# Mutating a nanobody against a bacterial DUF3291 domain-containing protein

Target, a bacterial DUF3291 domain-containing protein: MPVVSVTRLRLRSAWFLPAFLFHAIRSQLQSKRAAGNISTQVLNDANLAFWTLTVWRDKDAMRAYMISGAHKTAMPKLMAWCDEAAMADWTQDHPAPPSWADAHKRLIAEGRRSKVRQPSRRQLDFVIPPPRA

Starting nanobody binder, numbered sequentially along its chain: QVQLVEYGGGSVQAGGYLRLSCVASGSISSESPMGWYRQAPGKERELVASIITFVFIFYADSVKGRFTISRDNAKNTVYLQMNSLKPEDTAVYYCAASIDLDPDKEYWGQGTQVTVSS

Modelled complex:
Amino acid sequence: MPVVSVTRLRLRSAWFLPAFLFHAIRSQLQSKRAAGNISTQVLNDANLAFWTLTVWRDKDAMRAYMISGAHKTAMPKLMAWCDEAAMADWTQDHPAPPSWADAHKRLIAEGRRSKVRQPSRRQLDFVIPPPRA
Amino acid sequence: QVQLVEYGGGSVQAGGYLRLSCVASGSISSESPMGWYRQAPGKERELVASIITFVFIFYADSVKGRFTISRDNAKNTVYLQMNSLKPEDTAVYYCAASIDLDPDKEYWGQGTQVTVSS
Repeated sequence: MPVVSVTRLRLRSAWFLPAFLFHAIRSQLQSKRAAGNISTQVLNDANLAFWTLTVWRDKDAMRAYMISGAHKTAMPKLMAWCDEAAMADWTQDHPAPPSWADAHKRLIAEGRRSKVRQPSRRQLDFVIPPPRA
Repeated sequence: QVQLVEYGGGSVQAGGYLRLSCVASGSISSESPMGWYRQAPGKERELVASIITFVFIFYADSVKGRFTISRDNAKNTVYLQMNSLKPEDTAVYYCAASIDLDPDKEYWGQGTQVTVSS
């Protein structure tokens, strides 16, 4: 069954934006080229927040992407650079990506926080603003 | 240990230009941000520009189109070309670098004064 993954990251300072974008572009290219990737979409939100929405053939394909390559290399840096980080994944019976609004609803309902080094108040309280495209 | 030393500050008339440079002693990864902050009297220090490569650059809105940041990793040097200077650009300019994954290991230069006269 197809698997959807949504991730929202917020940088704690624009200082990190060049380094973040360098790694984010590499991770986006990795996901688009990864075996079993059906789609990859990104959203540049307000207030230094960035969303990634990926759809995979199955959970094994998604996991293989997450633990390798540019994505794996970026994860420790992201925990230092971000003050908000949350993710959710779920299965669905079709390969079509959800809307950003539906992905946000899933993230609120089923998501989990990553352990960022310097969490914001919203991160501590698990408050996730809606995406602003 | 990394030490950062700024060069190129001074006084100019409005509309003038200056070029700052910052030389790092020690190893800074090409993936570690380097850049410039500034602090005017009585104001909080603010980010001016940061860079990892010549393609991945951030500028504060107040300096976009007037300032250009560049980086020469072979010389461990970051530059700030400041054109069309305004009196509100008057500040002490600080070079900064963050080493790898540890934001608690930020390094700062001692600063260089930039003064723009009306």

Every structure and binding effect described here is computed, not measured.

## Round 1

Q: Were the binder to carry I52L/F58Y, how would it fare relative to the starting design?

A: It is predicted to fare far better. In CDR2, L52 keeps isoleucine's contacts with target P18 and A19 and also reaches F22. Y58 lies against target A14, L17 and P18, as phenylalanine does. Leucine's shape may suit this hydrophobic helix, but neither mutation is tested alone. The pair becomes the current lead.

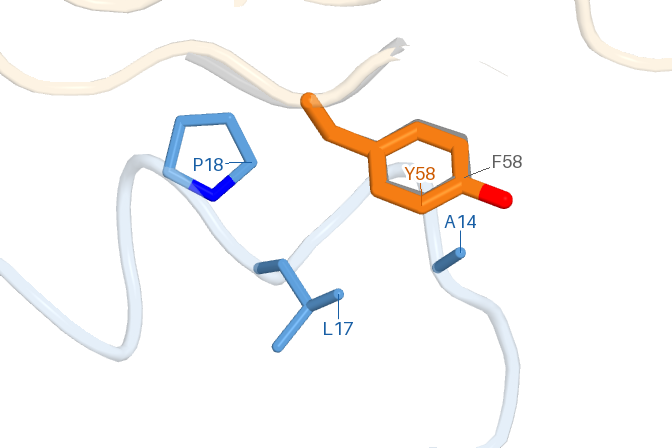
F58Y beside target A14, L17 and P18, with the old side chain gray, the new one orange and target residues blue. Throughout, dashed lines are the polar contacts of just the one model drawn; some don't hold up in repeat predictions, and the text doesn't count them.

## Round 2

Q: Does I57M/D102G make the binder stick better to the target?

A: No, predicted binding stays roughly where it is. Binder residue 57 only grazes target P18 as either isoleucine or methionine. In CDR3, D102 has just a marginal contact with target R117 in the current lead, as does G102, so removing the charge probably sacrifices little. Neither mutation is kept.

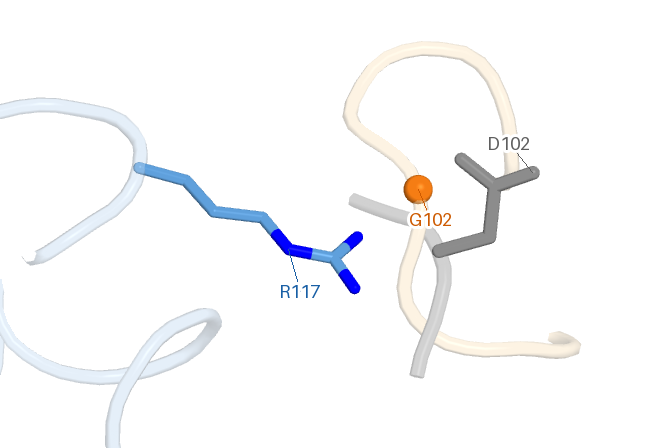
Binder mutation D102G with target R117.

## Round 3

Q: Would you expect F56W to destabilise the complex?

A: Yes, the complex is predicted to be less stable. In CDR2, F56 rests on target P18, L21, F22 and I25, and tryptophan meets the same residues. The larger ring may fit less comfortably, though the contacts do not explain the decline. The current lead keeps F56.

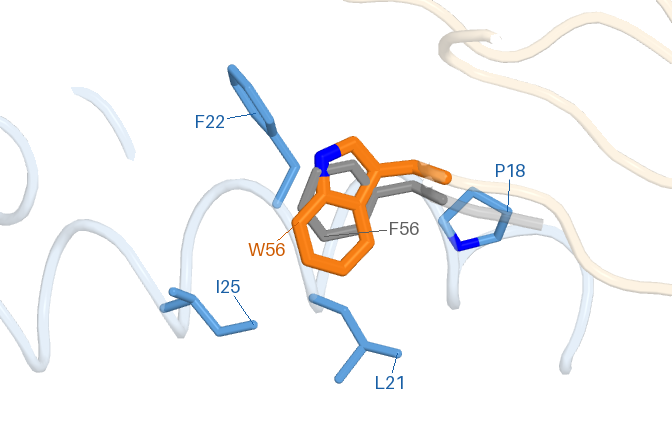
Binder mutation F56W with target P18, L21, F22 and I25.

## Round 4

Q: How would F56L/P103L change the binder's engagement with the target?

A: It weakens modelled engagement. L56 holds target P18 and F22 but loses L21 and I25. In CDR3, residue 103 moves from target A80 and R117 to W81, while binder L101 loses its packing against target P76 and its backbone hydrogen bond to R117. Either loop could account for the cost, and the pair is dropped.

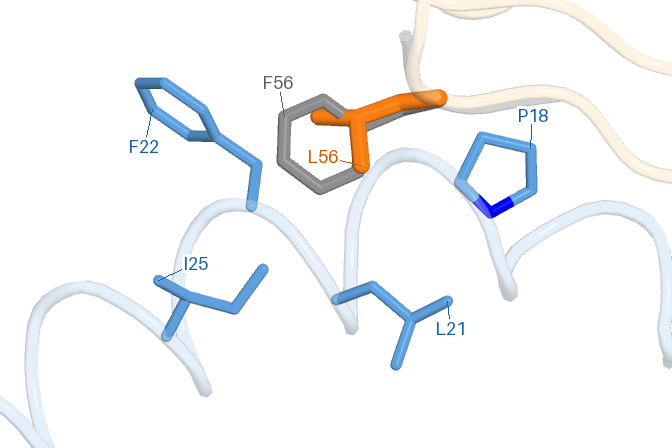
Binder mutation F56L with target P18, L21, F22 and I25.

## Round 5

Q: What is the predicted binding consequence of P103L alone?

A: Negligible. Proline sits against target A80 and R117, whereas leucine only brushes R117. Binder E31 and D100 also lose salt bridges to target K77, and binder L101 leaves target P76. These losses seem cheap, which points to F56L as the likelier problem in round 4. The current lead stands.

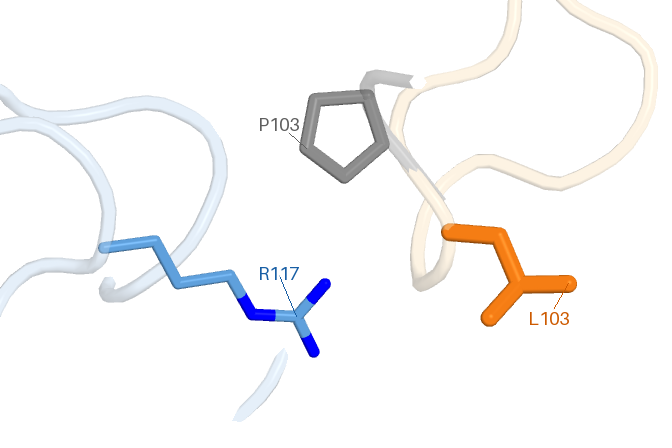
P103L with target R117, the old binder overlaid on the new pose.

## Round 6

Q: How would a binder carrying G35A/S98N compare with the current lead?

A: It is expected to be on par. In CDR1, A35 packs against target W15, which glycine hardly reaches. In CDR3, N98 trades serine's hydrogen bond to target W15 for one to W81, and lies against W15 and F16. New hydrogen bonds link binder P33, Y37 and S50 to target W15, S13 and A14 respectively, while binder L101 loses target P76. The added contacts bring no clear benefit, and the pair is not kept.

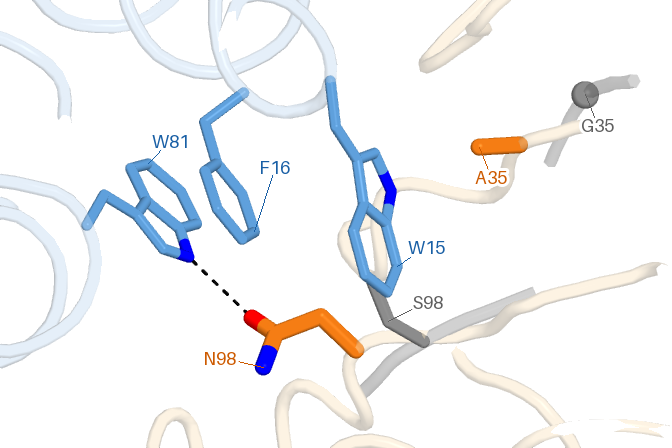
Binder mutations G35A/S98N with target W15, F16 and W81.

## Round 7

Q: Does P33I help the binder hold on to the target?

A: Yes, it improves predicted binding. In CDR1, proline contacts only target W15, while isoleucine also reaches F16 and A19. The branched hydrophobic side chain probably buries more of the helix's nonpolar surface. P33I joins the current lead.

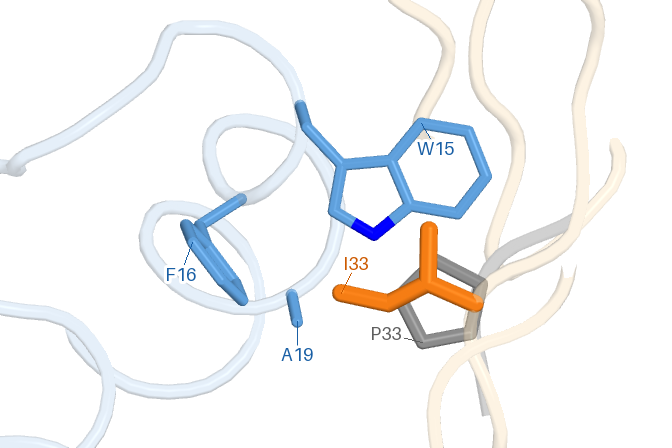
Binder mutation P33I with target W15, F16 and A19.

## Round 8

Q: Is G35M/F56I likely to destabilise the complex?

A: Yes, the predicted loss is large. In the current lead, G35 skims target W15 and F56 covers target P18, L21, F22 and I25. The mutant cannot be placed reliably, so its contacts are unknown. Methionine may crowd W15 and isoleucine may cover less of the helix, but the effects cannot be separated. Both are discarded.

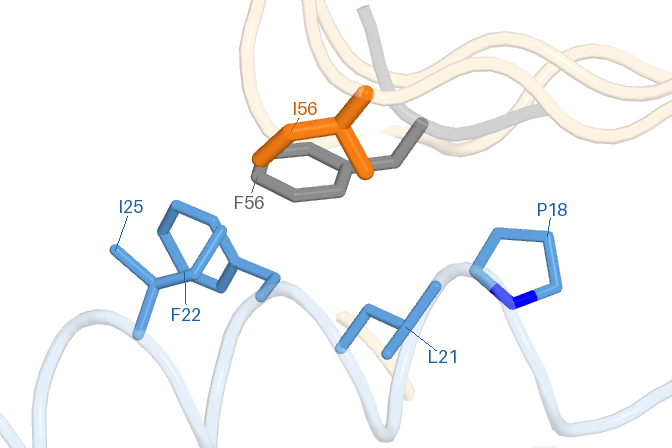
Binder mutation F56I with target P18, L21, F22 and I25.

## Round 9

Q: What would D100E do to engagement with the target?

A: It leaves computed engagement about the same. In CDR3, D100 has no lasting target contact in the current lead. The longer glutamate reaches target K77, packing against it and forming a salt bridge, but binder L101 loses its own contact with that lysine. Gain and loss may cancel, and D100 stays.

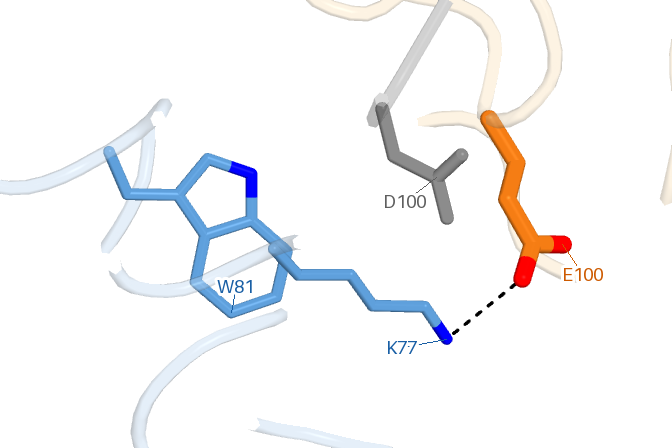
Binder mutation D100E with target K77 and W81.

## Round 10

Q: Briefly, what is the predicted binding consequence of I33S/G35L?

A: A steep decline. No dependable bound arrangement emerges. Small, polar serine is unlikely to replace the packing of I33 against target W15, F16 and A19, and leucine adds bulk where G35 sits near W15. As in round 8, crowding at position 35 is plausible but not isolated. The current lead is unchanged.

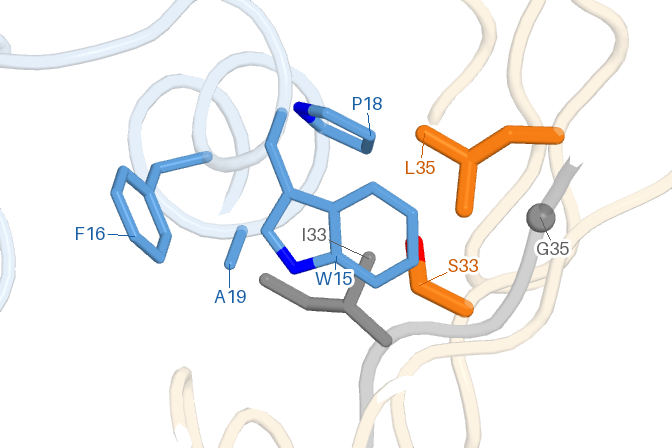
Binder mutations I33S/G35L with target W15, F16, P18 and A19.

## Round 11

Q: Were the binder to carry F54P/P103L, how would it fare relative to the current lead?

A: It is predicted to fare better, although the contacts do not show why. In CDR2, neither F54 nor P54 touches the target consistently. L103 replaces proline's packing against target A80 and R117 with glancing contacts to R12, A80 and R117. Proline at 54 might favor a useful loop shape, since P103L alone makes little difference in round 5, but that comparison uses an earlier lead. Both mutations are carried forward.

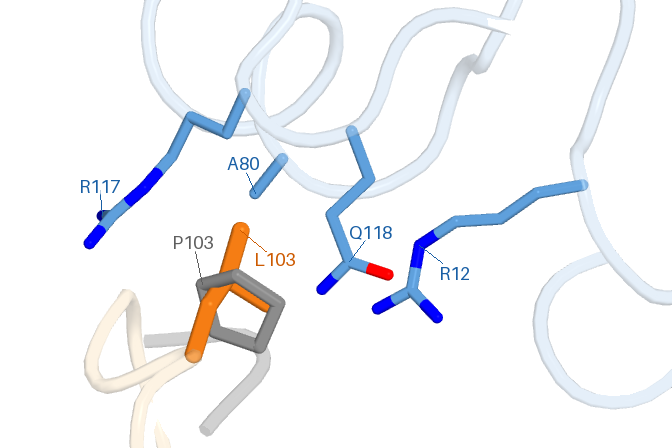
Binder mutation P103L with target R12, A80, R117 and Q118.

## Round 12

Q: Does Y58A make the binder stick better?

A: No, it makes predicted binding worse. Alanine retains target L17 and P18 but loses tyrosine's contact with A14, and binder L101 comes away from target K77. A methyl group probably cannot fill the space the ring occupies. Y58 is retained.

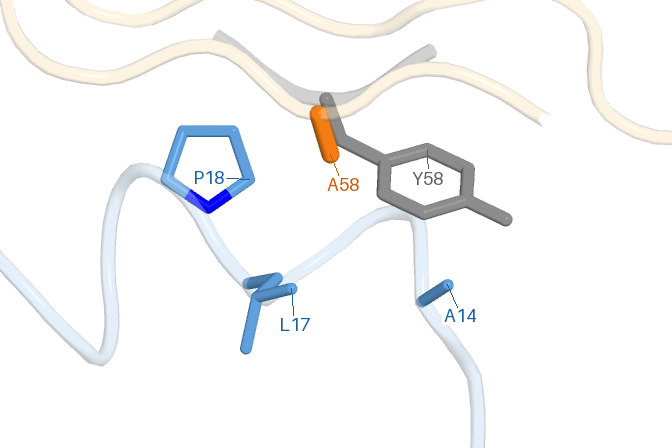
Binder mutation Y58A with target A14, L17 and P18.

## Round 13

Q: Would you expect L101F to destabilise the complex?

A: No, modelled stability stays about the same. In CDR3, leucine leans on target P76 and K77, whereas phenylalanine finds no steady partner. Binder L103 picks up target K77, which may compensate. The current lead keeps L101.

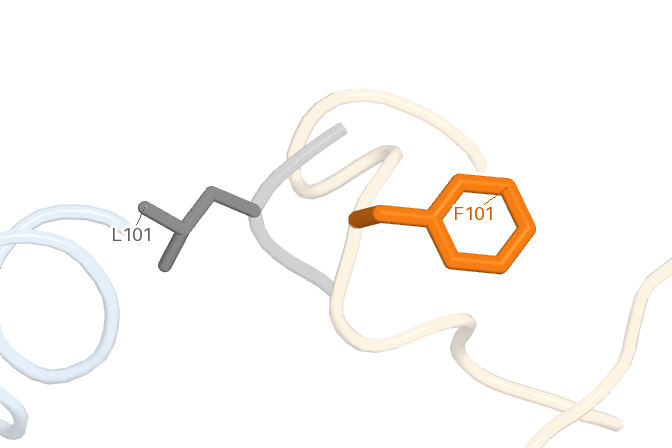
L101F with the old binder overlaid on the new pose and no target residue near enough to draw.

## Round 14

Q: How would L52Q change the binder's engagement?

A: It weakens predicted engagement. Glutamine touches target P18, A19 and F22 just as leucine does, so the difference probably lies in chemistry. Burying a polar amide against nonpolar side chains costs it hydrogen bonds to water without replacing them. L52 stays.

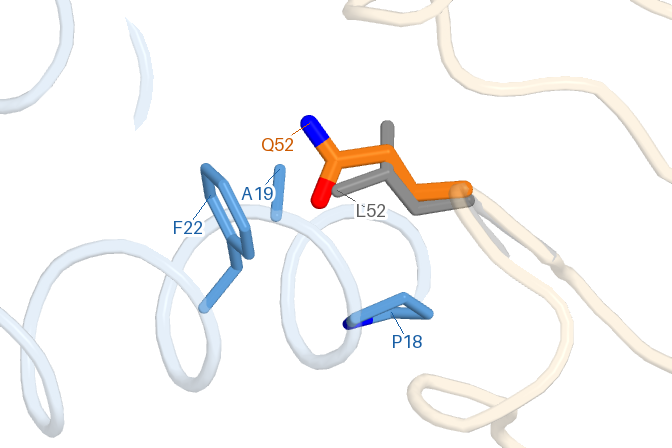
Binder mutation L52Q with target P18, A19 and F22.

## Round 15

Q: What is the predicted binding consequence of F56D/I57V?

A: Negligible. D56 keeps target P18 and F22 but gives up L21 and I25, and residue 57 still only grazes P18. Meanwhile binder T53 gains target F22, and binder D104 forms a salt bridge with target R12 and packs against F16. These gains may offset the missing ring, so phenylalanine at 56 appears not to be indispensable. The pair is not adopted.

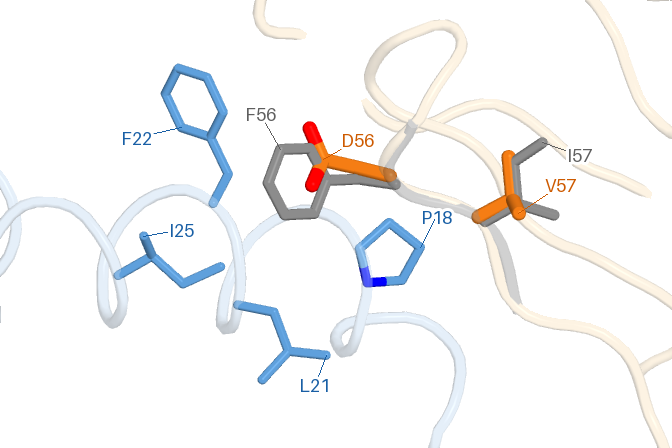
Binder mutations F56D/I57V with target P18, L21, F22 and I25.

## Round 16

Q: How would a binder carrying S50Y/F56I compare with the current lead?

A: It is expected to fare far worse. In CDR2, S50 nestles against target W15 and hydrogen bonds to its backbone. Tyrosine bonds to the backbone of target A14 instead and touches A14, W15 and P18. I56 retains only a faint contact with P18 from phenylalanine's broad patch.

The binder shifts: its Y37 gains a hydrogen bond to target S13, but its I33 loses target F16 and A19, and its L52 loses target P18. Tyrosine's bulk may displace the helix, though F56I could share the blame. Neither is kept.

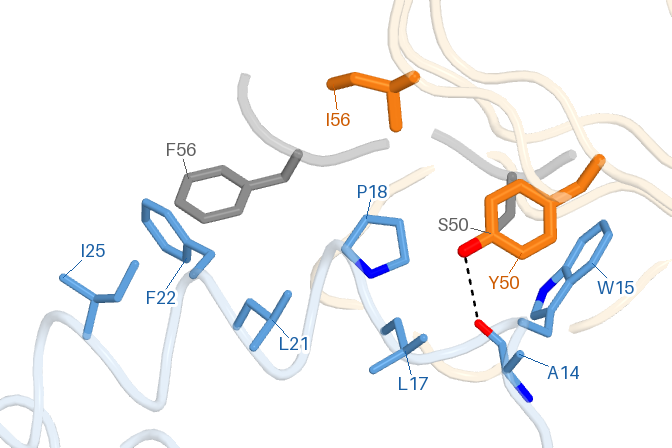
Binder mutations S50Y/F56I with target A14, W15, L17, P18, L21, F22 and I25.

## Round 17

Q: Does Y58G/L103A improve the binder's hold on the target?

A: No, predicted binding is far worse. G58 loses target A14 and scarcely meets L17 and P18, while A103 loses leucine's already faint contacts with target R12, A80 and R117. Binder S50 gains target P18. Given Y58A, the missing ring is the likelier cause, although this pair does not isolate it. Both mutations are dropped.

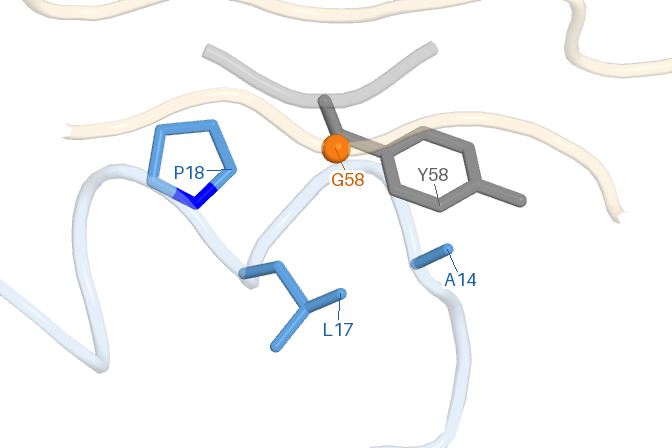
Binder mutation Y58G with target A14, L17 and P18.

## The final design

The best design carries P33I/I52L/F54P/F58Y/P103L. Its interface is modelled with confidence, and it is predicted to bind far better than the starting nanobody.

Final sequence: QVQLVEYGGGSVQAGGYLRLSCVASGSISSESIMGWYRQAPGKERELVASILTPVFIYYADSVKGRFTISRDNAKNTVYLQMNSLKPEDTAVYYCAASIDLDLDKEYWGQGTQVTVSS

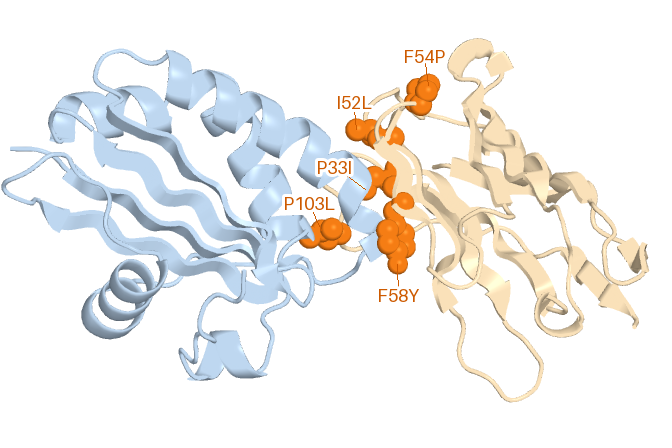
The whole final complex, with the target pale blue, the binder pale orange and side chains that differ from the start as orange spheres.

## What this target wants from a binder

The predictions favor close hydrophobic packing along the target's helical stretch from A14 to I25. Target W15 is surrounded by binder I33, Y37, L47, S50, A96 and S98, with the serines supplying hydrogen bonds. Of these, Y37, L47 and A96 are never varied, so their preferences are unknown.

On the binder, the favored choices are isoleucine at 33 to reach target F16 and A19, nonpolar leucine at 52 against target P18, A19 and F22, and an aromatic ring at 58 over target A14, L17 and P18. Phenylalanine suits position 56, although aspartate paired with I57V does about as well. P54 and L103 help as a pair, for reasons that remain unclear.

Binder positions 100 to 103 look tolerant, and gaining or losing salt bridges to target K77 changes little. The predictions disfavor glutamine at 52, tryptophan at 56 and very small residues at 58. On the weaker evidence of paired mutations, they also disfavor serine at 33, leucine or isoleucine at 56, and bulky side chains at 35 or 50, where small residues appear to leave room for target W15.